# Designing a nanobody against an anti-sigma factor antagonist

The target is an anti-sigma factor antagonist from Nitrospirales, or possibly one domain of it.

Target sequence: MLAVREHSQHNTKILDLSGCFDANSKLGLEVAILGAKEMGCQHIILNFSDISWIDSLGLGQLFLWYHKMRPHHVHLSIVSPQPTVKDLLESTHLSEIVPIYQSENEALEAHLQSPSS

Starting nanobody, numbered sequentially along the chain: QVQLQESGGGLVQAGGSLRLSCATSTHISDLLVVAWFRQAPGKEREFVAVLWVPFSFTDYANSVKNRFTISRDNAKNTVYLQMNSLKPEDTAVYYCAASDVDDFDGDYDDLKNWGQGTQVTVSS

The two are predicted to dock like this:
Amino acid sequence: MLAVREHSQHNTKILDLSGCFDANSKLGLEVAILGAKEMGCQHIILNFSDISWIDSLGLGQLFLWYHKMRPHHVHLSIVSPQPTVKDLLESTHLSEIVPIYQSENEALEAHLQSPSS
Amino acid sequence: QVQLQESGGGLVQAGGSLRLSCATSTHISDLLVVAWFRQAPGKEREFVAVLWVPFSFTDYANSVKNRFTISRDNAKNTVYLQMNSLKPEDTAVYYCAASDVDDFDGDYDDLKNWGQGTQVTVSS
Repeated sequence: MLAVREHSQHNTKILDLSGCFDANSKLGLEVAILGAKEMGCQHIILNFSDISWIDSLGLGQLFLWYHKMRPHHVHLSIVSPQPTVKDLLESTHLSEIVPIYQSENEALEAHLQSPSS
Repeated sequence: QVQLQESGGGLVQAGGSLRLSCATSTHISDLLVVAWFRQAPGKEREFVAVLWVPFSFTDYANSVKNRFTISRDNAKNTVYLQMNSLKPEDTAVYYCAASDVDDFDGDYDDLKNWGQGTQVTVSS
């Protein structure tokens, strides 16, 4: 089960996630991401510090949302993944399209230096 | 619309091997996900294996892990399921299913494109 807590800074929505990325995360992730888009956010930070597990369906959901948000110029990034999750995101090359940062501040700074047109 | 056609089923003794093929009407690189399911008589269809195309990631149901391998041949537009150490409980109709990124809704239950199935029978 995925739990989501939200907060915002300007046009960035930060999602504090806990639990697992699997078949049961689909709806919670969808509601949060679409909500951020509808509010006009240009950047969504996925805080992975409390994510203990991700399976292939969870990886698919991340790719799906990257793809769906790209035409709207809404950028996704991940912060603070635990080592095993980070290794999986890197070995599957998902980190090349959804960047990984060590902290929220790092992700916010990177977004300000590379705004999308 | 992706069209899928399974082949390679048949009768095999327990401990034997089979390789199933799923021919796709499009390039495999245009797909997001290709999966195998199976359904034994009187039972619900169950997940067997999945290939996530953009990141070449595979996963398996616990009941087939280390015995079955999903793979692909892009030149032939074909996804394979290599089934080793077959058991009588593997007897089922095997289906391949797929979606591109526009069809996928985040759940295996509603994959939009399905093959007709191929029968696998494992005798003891």

All structures here, and all verdicts on whether an edit helps, harms or preserves binding, are computed rather than measured.

## The CDR3 loop

The first design carries Asp105Ser. In the starting nanobody, which serves as the parent sequence, Asp105 forms a salt bridge and a backbone hydrogen bond with target Lys26. In silico, the edit should leave affinity about where it was. Serine keeps the backbone bond, and binder Asp110 takes up a salt bridge with the same lysine, although binder Trp52 loses its bond to the backbone of target Ser56. One acidic residue probably stands in for the other. The parent sequence is retained.

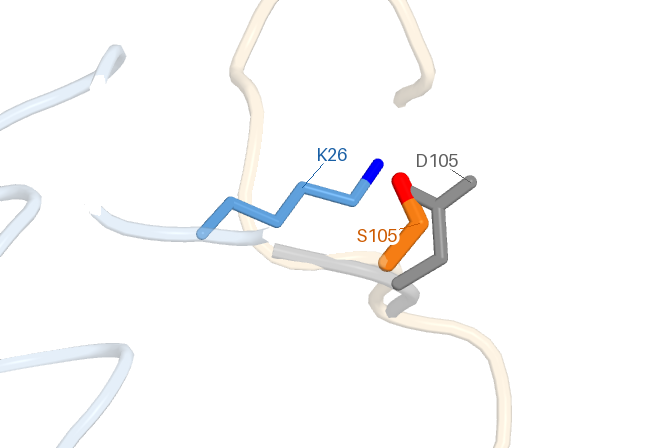
Asp105Ser beside target Lys26, with the old side chain in gray, the new one in orange and target residues in blue. The close-ups each come from a single predicted structure, whose polar contacts are dashed; the text counts only contacts that most of the models share.

Gly106Ile adds a branched side chain to a residue whose backbone hydrogen-bonds to target Gln61. In comparison to the parent sequence, this binder shows a predicted loss of affinity. Isoleucine rests against target Leu64, but the Gln61 bond disappears, as does the bond from binder Trp52 to the backbone of target Ser56. Glycine fits tight spaces and adopts backbone angles that other residues resist, and the loop may need either property. The edit is dropped.

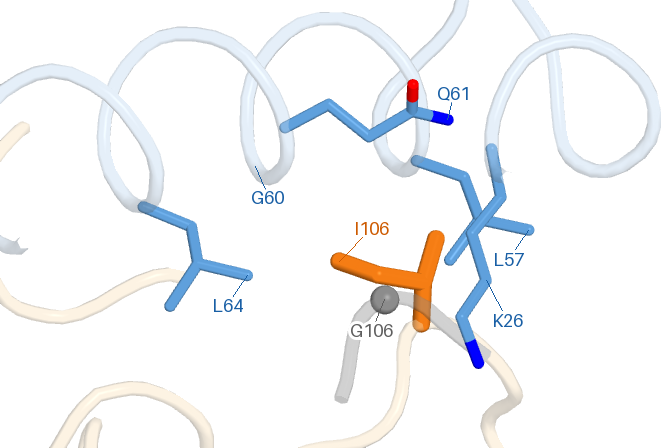
Gly106Ile with target Lys26, Leu57, Gly60, Gln61 and Leu64.

Asp102Ser removes a charge that only grazes target His67. The variant is expected to associate about as readily as the parent sequence. Serine finds no lasting partner. Elsewhere, binder Asp110 pairs with target Lys26, and binder Asp59 loses its hydrogen bond to target Ser56. Position 102 appears to contribute little in this setting, and the aspartate stays.

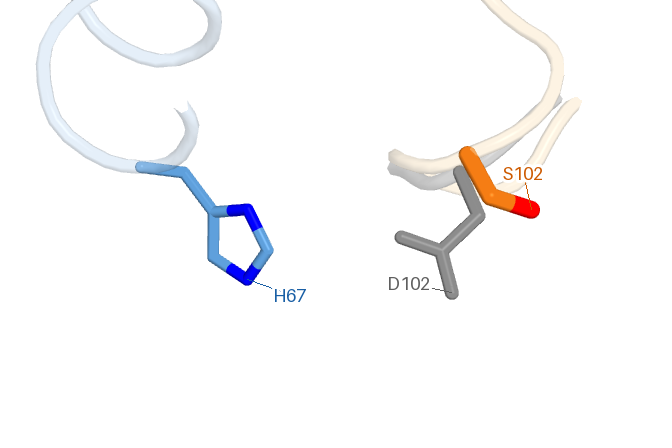
Asp102Ser near target His67.

Phe104Trp enlarges an aromatic residue that lightly brushes target Leu57 and Leu64. In silico, the edit should raise affinity for the target. The indole lies against target Leu57, Gly60, Gln61 and Leu64. Binder Val101 now reaches target Leu64, binder Asp102 hydrogen-bonds to target His67, and binder Asp110 replaces Asp105 in the salt bridge to target Lys26. A glycine in a helix leaves a shallow hollow among its larger neighbors, and the broader ring probably covers the one at target Gly60 more fully. This design becomes the parent sequence.

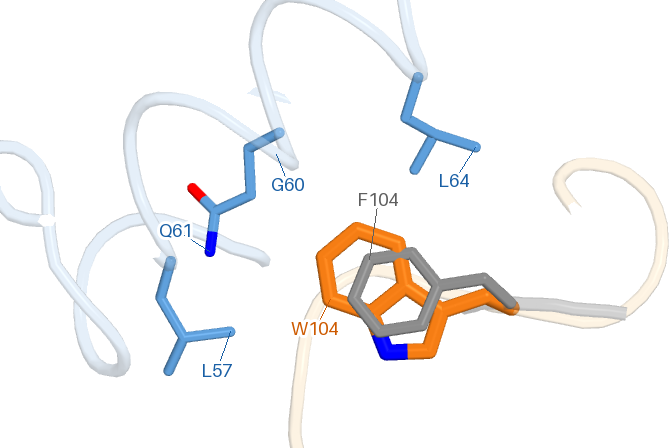
Phe104Trp with target Leu57, Gly60, Gln61 and Leu64.

Asp105Ser is now made alongside Trp104, a setting in which Asp105 forms a salt bridge with target Lys68. Compared with the parent sequence, the binder shows a predicted gain in affinity. Serine makes only glancing contact with target Lys26 and Leu64, so the contacts do not explain the gain. An exposed salt bridge may not repay the cost of stripping water from its charges. The same edit was neutral beside Phe104, which shows how an outcome can depend on the surrounding sequence. Ser105 is carried forward.

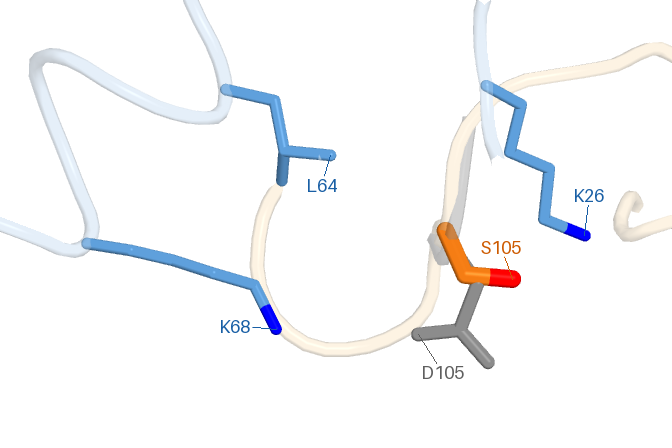
Asp105Ser with target Lys26, Leu64 and Lys68.

## CDR1, CDR2 and the surface around target Phe63

Leu32Phe alters a CDR1 residue that leans on target Phe63. The variant is predicted to associate less readily than the parent sequence. The new ring still meets Phe63, and hydrogen bonds form from binder Asp59 to target Ser56 and from binder Ser105 to target Lys26. However, binder Val101 loses contact with target Phe63, and binder Trp104 with target Gln61. Among these particular neighbors, the larger side chain may disturb CDR3 packing. The parent sequence keeps Leu32.

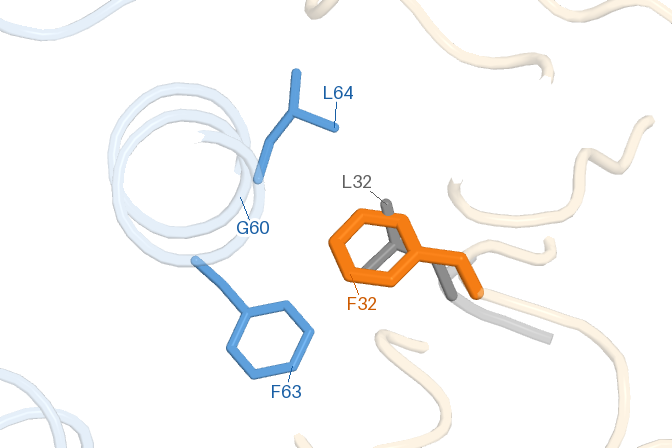
Leu32Phe with target Gly60, Phe63 and Leu64.

Pro54Lys replaces a CDR2 proline that also sits against target Phe63. In silico, this edit should lower affinity. Lysine preserves the contact, while binder Phe55 gains one with target Gly60 and binder Tyr108 hydrogen-bonds to target Ser56. These changes do not account for the decline, though losing proline's rigidity could be costly in this background. The edit is set aside.

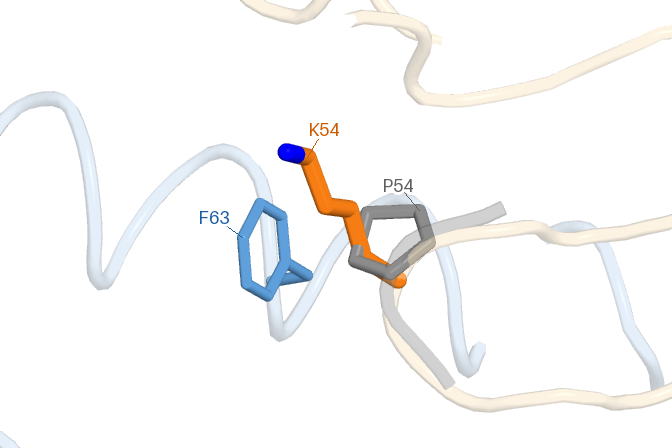
Pro54Lys beside target Phe63.

The next design combines Trp52Ser/Pro54Val/Phe57Trp/Trp104Phe. In the parent sequence, Trp52 hydrogen-bonds to target Ser56 and covers target Ser56, Leu57 and Gly60, while Pro54 touches target Phe63. Binder Phe57 contacts target Ser56, Leu59, Leu88 and Thr92, and binder Trp104 spans target Leu57, Gly60, Gln61 and Leu64. Relative to the parent sequence, this binder shows a large predicted loss of affinity. No reliable bound arrangement emerges, so its contacts cannot be described. Removing both tryptophans from around target Gly60 is a plausible cause, but the four edits cannot be separated. None is kept.

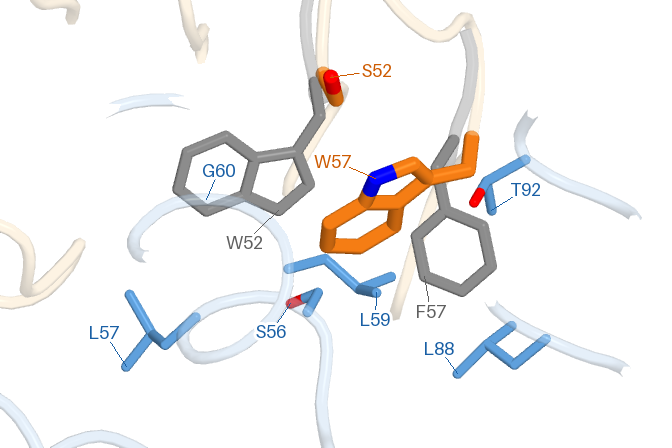
Phe57Trp and Trp52Ser, with the variant laid onto the parent's pose, near target Ser56, Leu57, Leu59, Gly60, Leu88 and Thr92.

Another combination is Leu32Phe/Pro54Lys/Phe57Val/Val101Ile. Binder Leu32 and Pro54 both touch target Phe63, binder Phe57 lies along target Ser56, Leu59, Leu88 and Thr92, and binder Val101 meets target Phe63, Leu64 and His67. The variant is expected to associate more readily than the parent sequence.

Phe32 now reaches target Gly60 as well as Phe63. Lys54 and Ile101 keep their predecessors' partners, and Val57 retains only target Thr92. Binder Phe55 trades target Thr92 and Leu94 for Gly60, while binder Asp59 and Ser105 hydrogen-bond to target Ser56 and Lys26, respectively. Two of these edits were unfavorable alone, so the side chains probably adjust to one another, perhaps with the smaller residue at 57 letting the loops settle differently. This design cannot assign credit to any one edit, and all four enter the parent sequence.

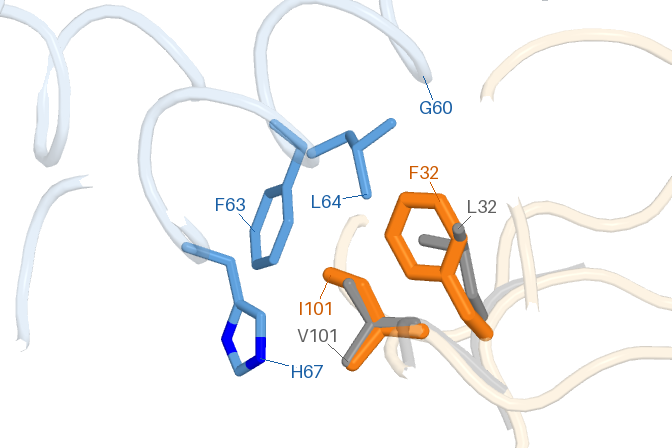
Val101Ile and Leu32Phe with target Gly60, Phe63, Leu64 and His67.

Phe55Asp puts a charge in place of a ring that covers target Leu59, Gly60 and Phe63. In silico, the edit should weaken binding. Aspartate stays by Phe63 and hydrogen-bonds to target His67, leaving Leu59 and Gly60. Its neighbors shift too: binder Phe32 moves from target Gly60 to Leu64, binder Lys54 reaches target His67, and binder Trp52 gains target Phe63 while losing packing and a hydrogen bond at target Ser56. A carboxylate likely suits this nonpolar patch poorly, and the new bond does not appear to compensate. Phe55 stays.

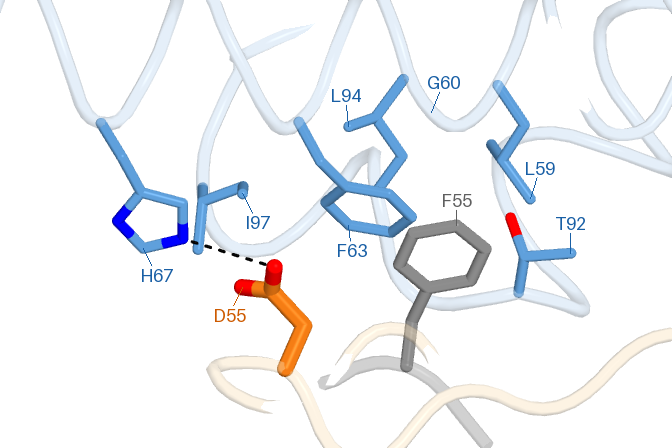
Phe55Asp with target Leu59, Gly60, Phe63, His67 and Thr92.

Phe32Leu restores the original CDR1 residue in place of the ring lying on target Gly60 and Phe63. In comparison to the parent sequence, the binder shows a large loss of predicted affinity. Leucine holds Phe63 but falls short of Gly60. This reversal isolates position 32: phenylalanine matters greatly here, although it was unfavorable before the edits at 54, 57 and 101. The ring seems to pay off only when its surroundings let it reach the glycine. Phe32 is retained.

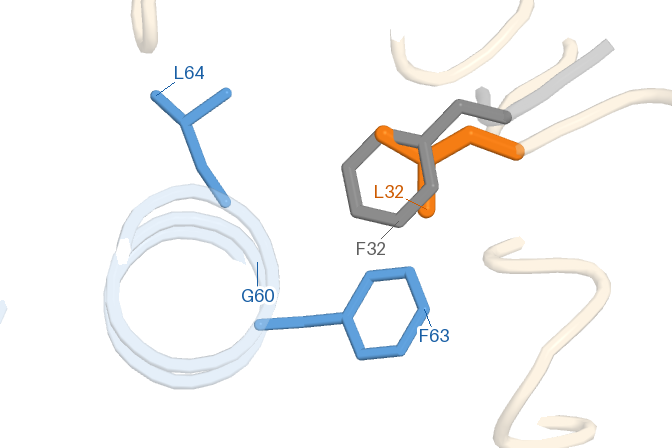
Phe32Leu with target Gly60, Phe63 and Leu64.

Phe55Leu exchanges the ring on target Leu59, Gly60 and Phe63 for an aliphatic side chain. The variant is predicted to associate about as readily as the parent sequence. Leucine keeps Leu59 and Phe63, and picks up target Leu94 in place of Gly60. Read alongside the aspartate result, this suggests that position 55 needs nonpolar bulk but not necessarily a ring. The parent sequence is unchanged.

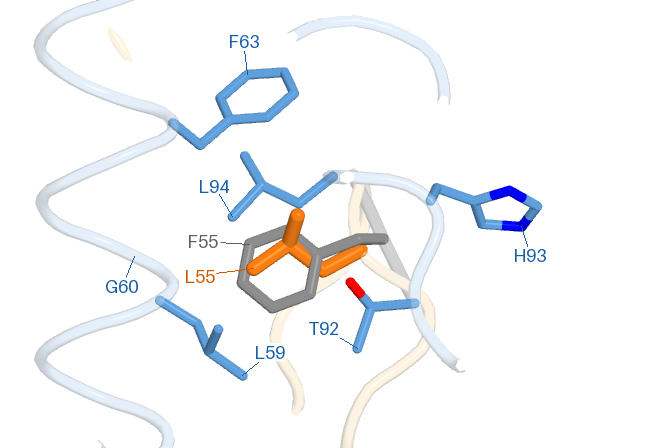
Phe55Leu with target Leu59, Gly60, Phe63, Thr92 and Leu94.

## The surface around target Lys26, Leu57 and Gln61

Gly106Ser adds a small polar side chain where the binder's backbone bonds to target Gln61. In silico, the edit should lower affinity sharply. The backbone bond survives and serine presses against target Lys26, but binder Ser105 loses its hydrogen bond to that lysine. Since serine and isoleucine are both unfavorable, the likely problem is having any side chain here, through crowding or backbone strain. Gly106 remains.

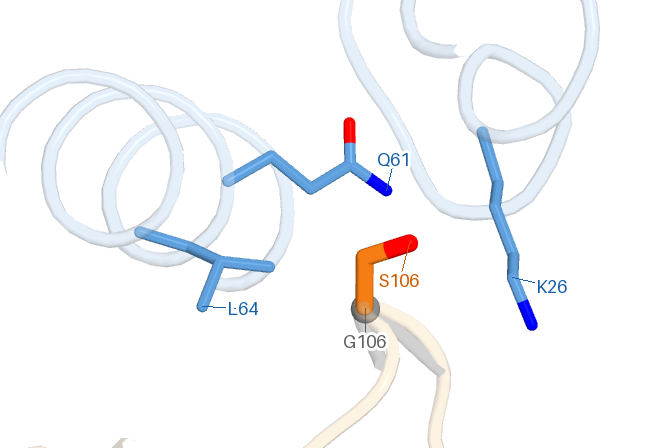
Gly106Ser with target Lys26, Gln61 and Leu64.

Tyr108Phe removes the hydroxyl from a ring resting on target Leu57. Compared with the parent sequence, this binder shows a predicted drop in affinity. The ring keeps its contact, and binder Asp107 comes against target Lys26, which leaves the decline unexplained. Tyr108 hydrogen-bonds to target Ser56 in some earlier models, including the starting one, so the hydroxyl may have a role that the parent's model misses. Tyrosine is kept.

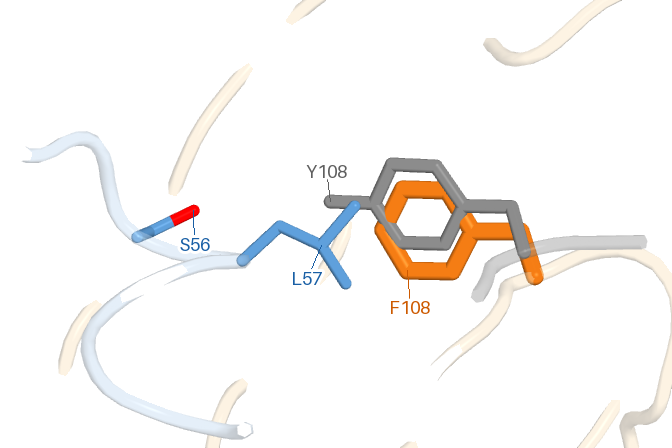
Tyr108Phe with target Ser56 and Leu57.

Lys54Arg/Asp59Met/Trp104Tyr/Gly106His alters CDR2 and CDR3 together. Binder Lys54 touches target Phe63, and binder Asp59 hydrogen-bonds to target Ser56. Binder Trp104 covers target Leu57, Gly60, Gln61 and Leu64, while binder Gly106 bonds to Gln61 through its backbone. The variant is expected to associate far less readily than the parent sequence. The model cannot place it on the target with confidence. A smaller ring at 104 and a side chain at 106 both run against earlier results, but neither can be singled out from the four edits. All are discarded.

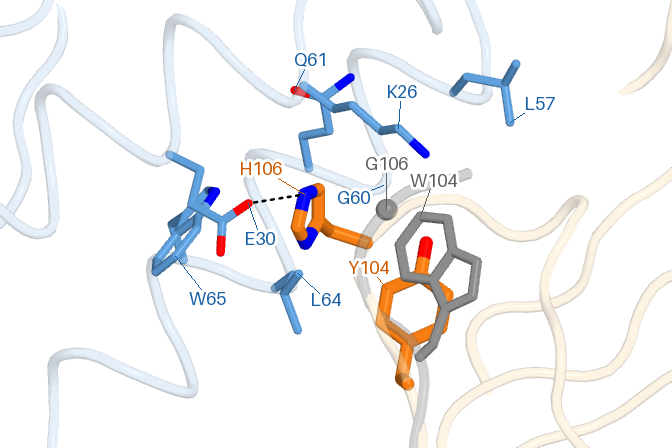
Trp104Tyr and Gly106His with target Lys26, Leu57, Gly60, Gln61 and Leu64.

Ser105Gln lengthens a residue that hydrogen-bonds to target Lys26. In silico, the edit should make little difference to affinity. Glutamine only skims target Lys26, Leu64 and Lys68, and binder Ile101 loses contact with target Phe63. The serine's hydrogen bond therefore seems dispensable, with another neutral polar residue serving about as well. The parent sequence stands.

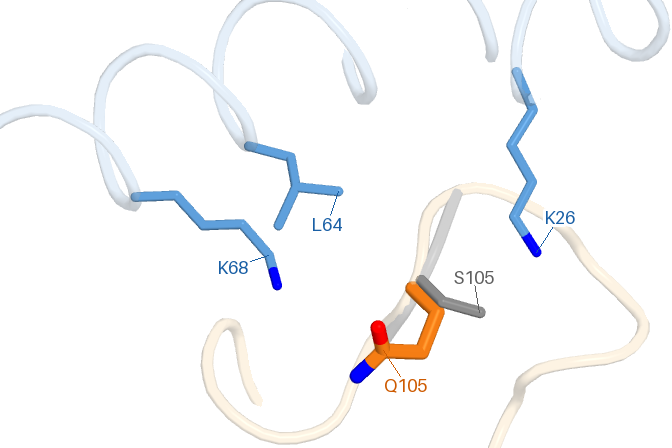
Ser105Gln with target Lys26, Leu64 and Lys68.

## The whole interface

The best design carries Leu32Phe/Pro54Lys/Phe57Val/Val101Ile/Phe104Trp/Asp105Ser. It is predicted to bind far better than the starting nanobody, and its interface is modeled with confidence.

Its sequence is: QVQLQESGGGLVQAGGSLRLSCATSTHISDLFVVAWFRQAPGKEREFVAVLWVKFSVTDYANSVKNRFTISRDNAKNTVYLQMNSLKPEDTAVYYCAASDIDDWSGDYDDLKNWGQGTQVTVSS

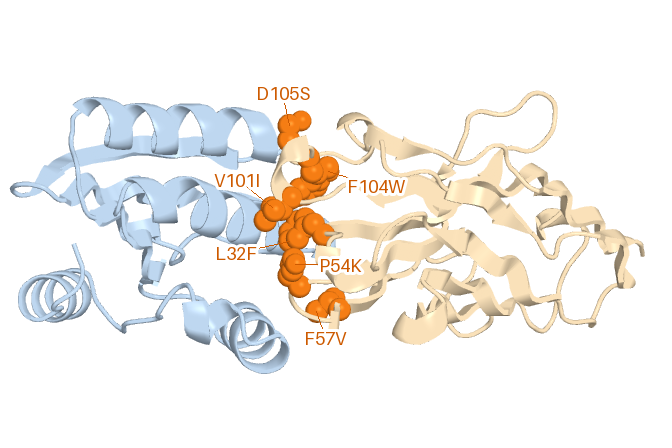
The final complex, with the target in pale blue, the binder in pale orange and the side chains that differ from the start as orange spheres.

The predictions favor broad nonpolar coverage of the target's helical surface from Ser56 to His67, centered on Gly60 and Phe63. Binder Trp104 and Phe32 have the clearest support, although Phe32 helps only alongside the accompanying changes at 54, 57 and 101. Binder Trp52 also covers target Gly60, and Lys54, Val57 and Ile101 extend the packing, but their separate contributions in this design are untested. Binder position 55 suits a sizable hydrophobic residue, either phenylalanine or leucine.

Around this core, the models favor glycine at binder position 106, tyrosine at 108 and a neutral polar residue at 105. Binder Trp52 and Asp59 hydrogen-bond to target Ser56, while binder Asp102 and Asp110 pair with target His67 and Lys26, respectively. The predictions argue against an acidic residue at 55, a side chain at 106, loss of the hydroxyl at 108, and smaller residues at 104 or, once its neighbors accommodate a ring, at 32.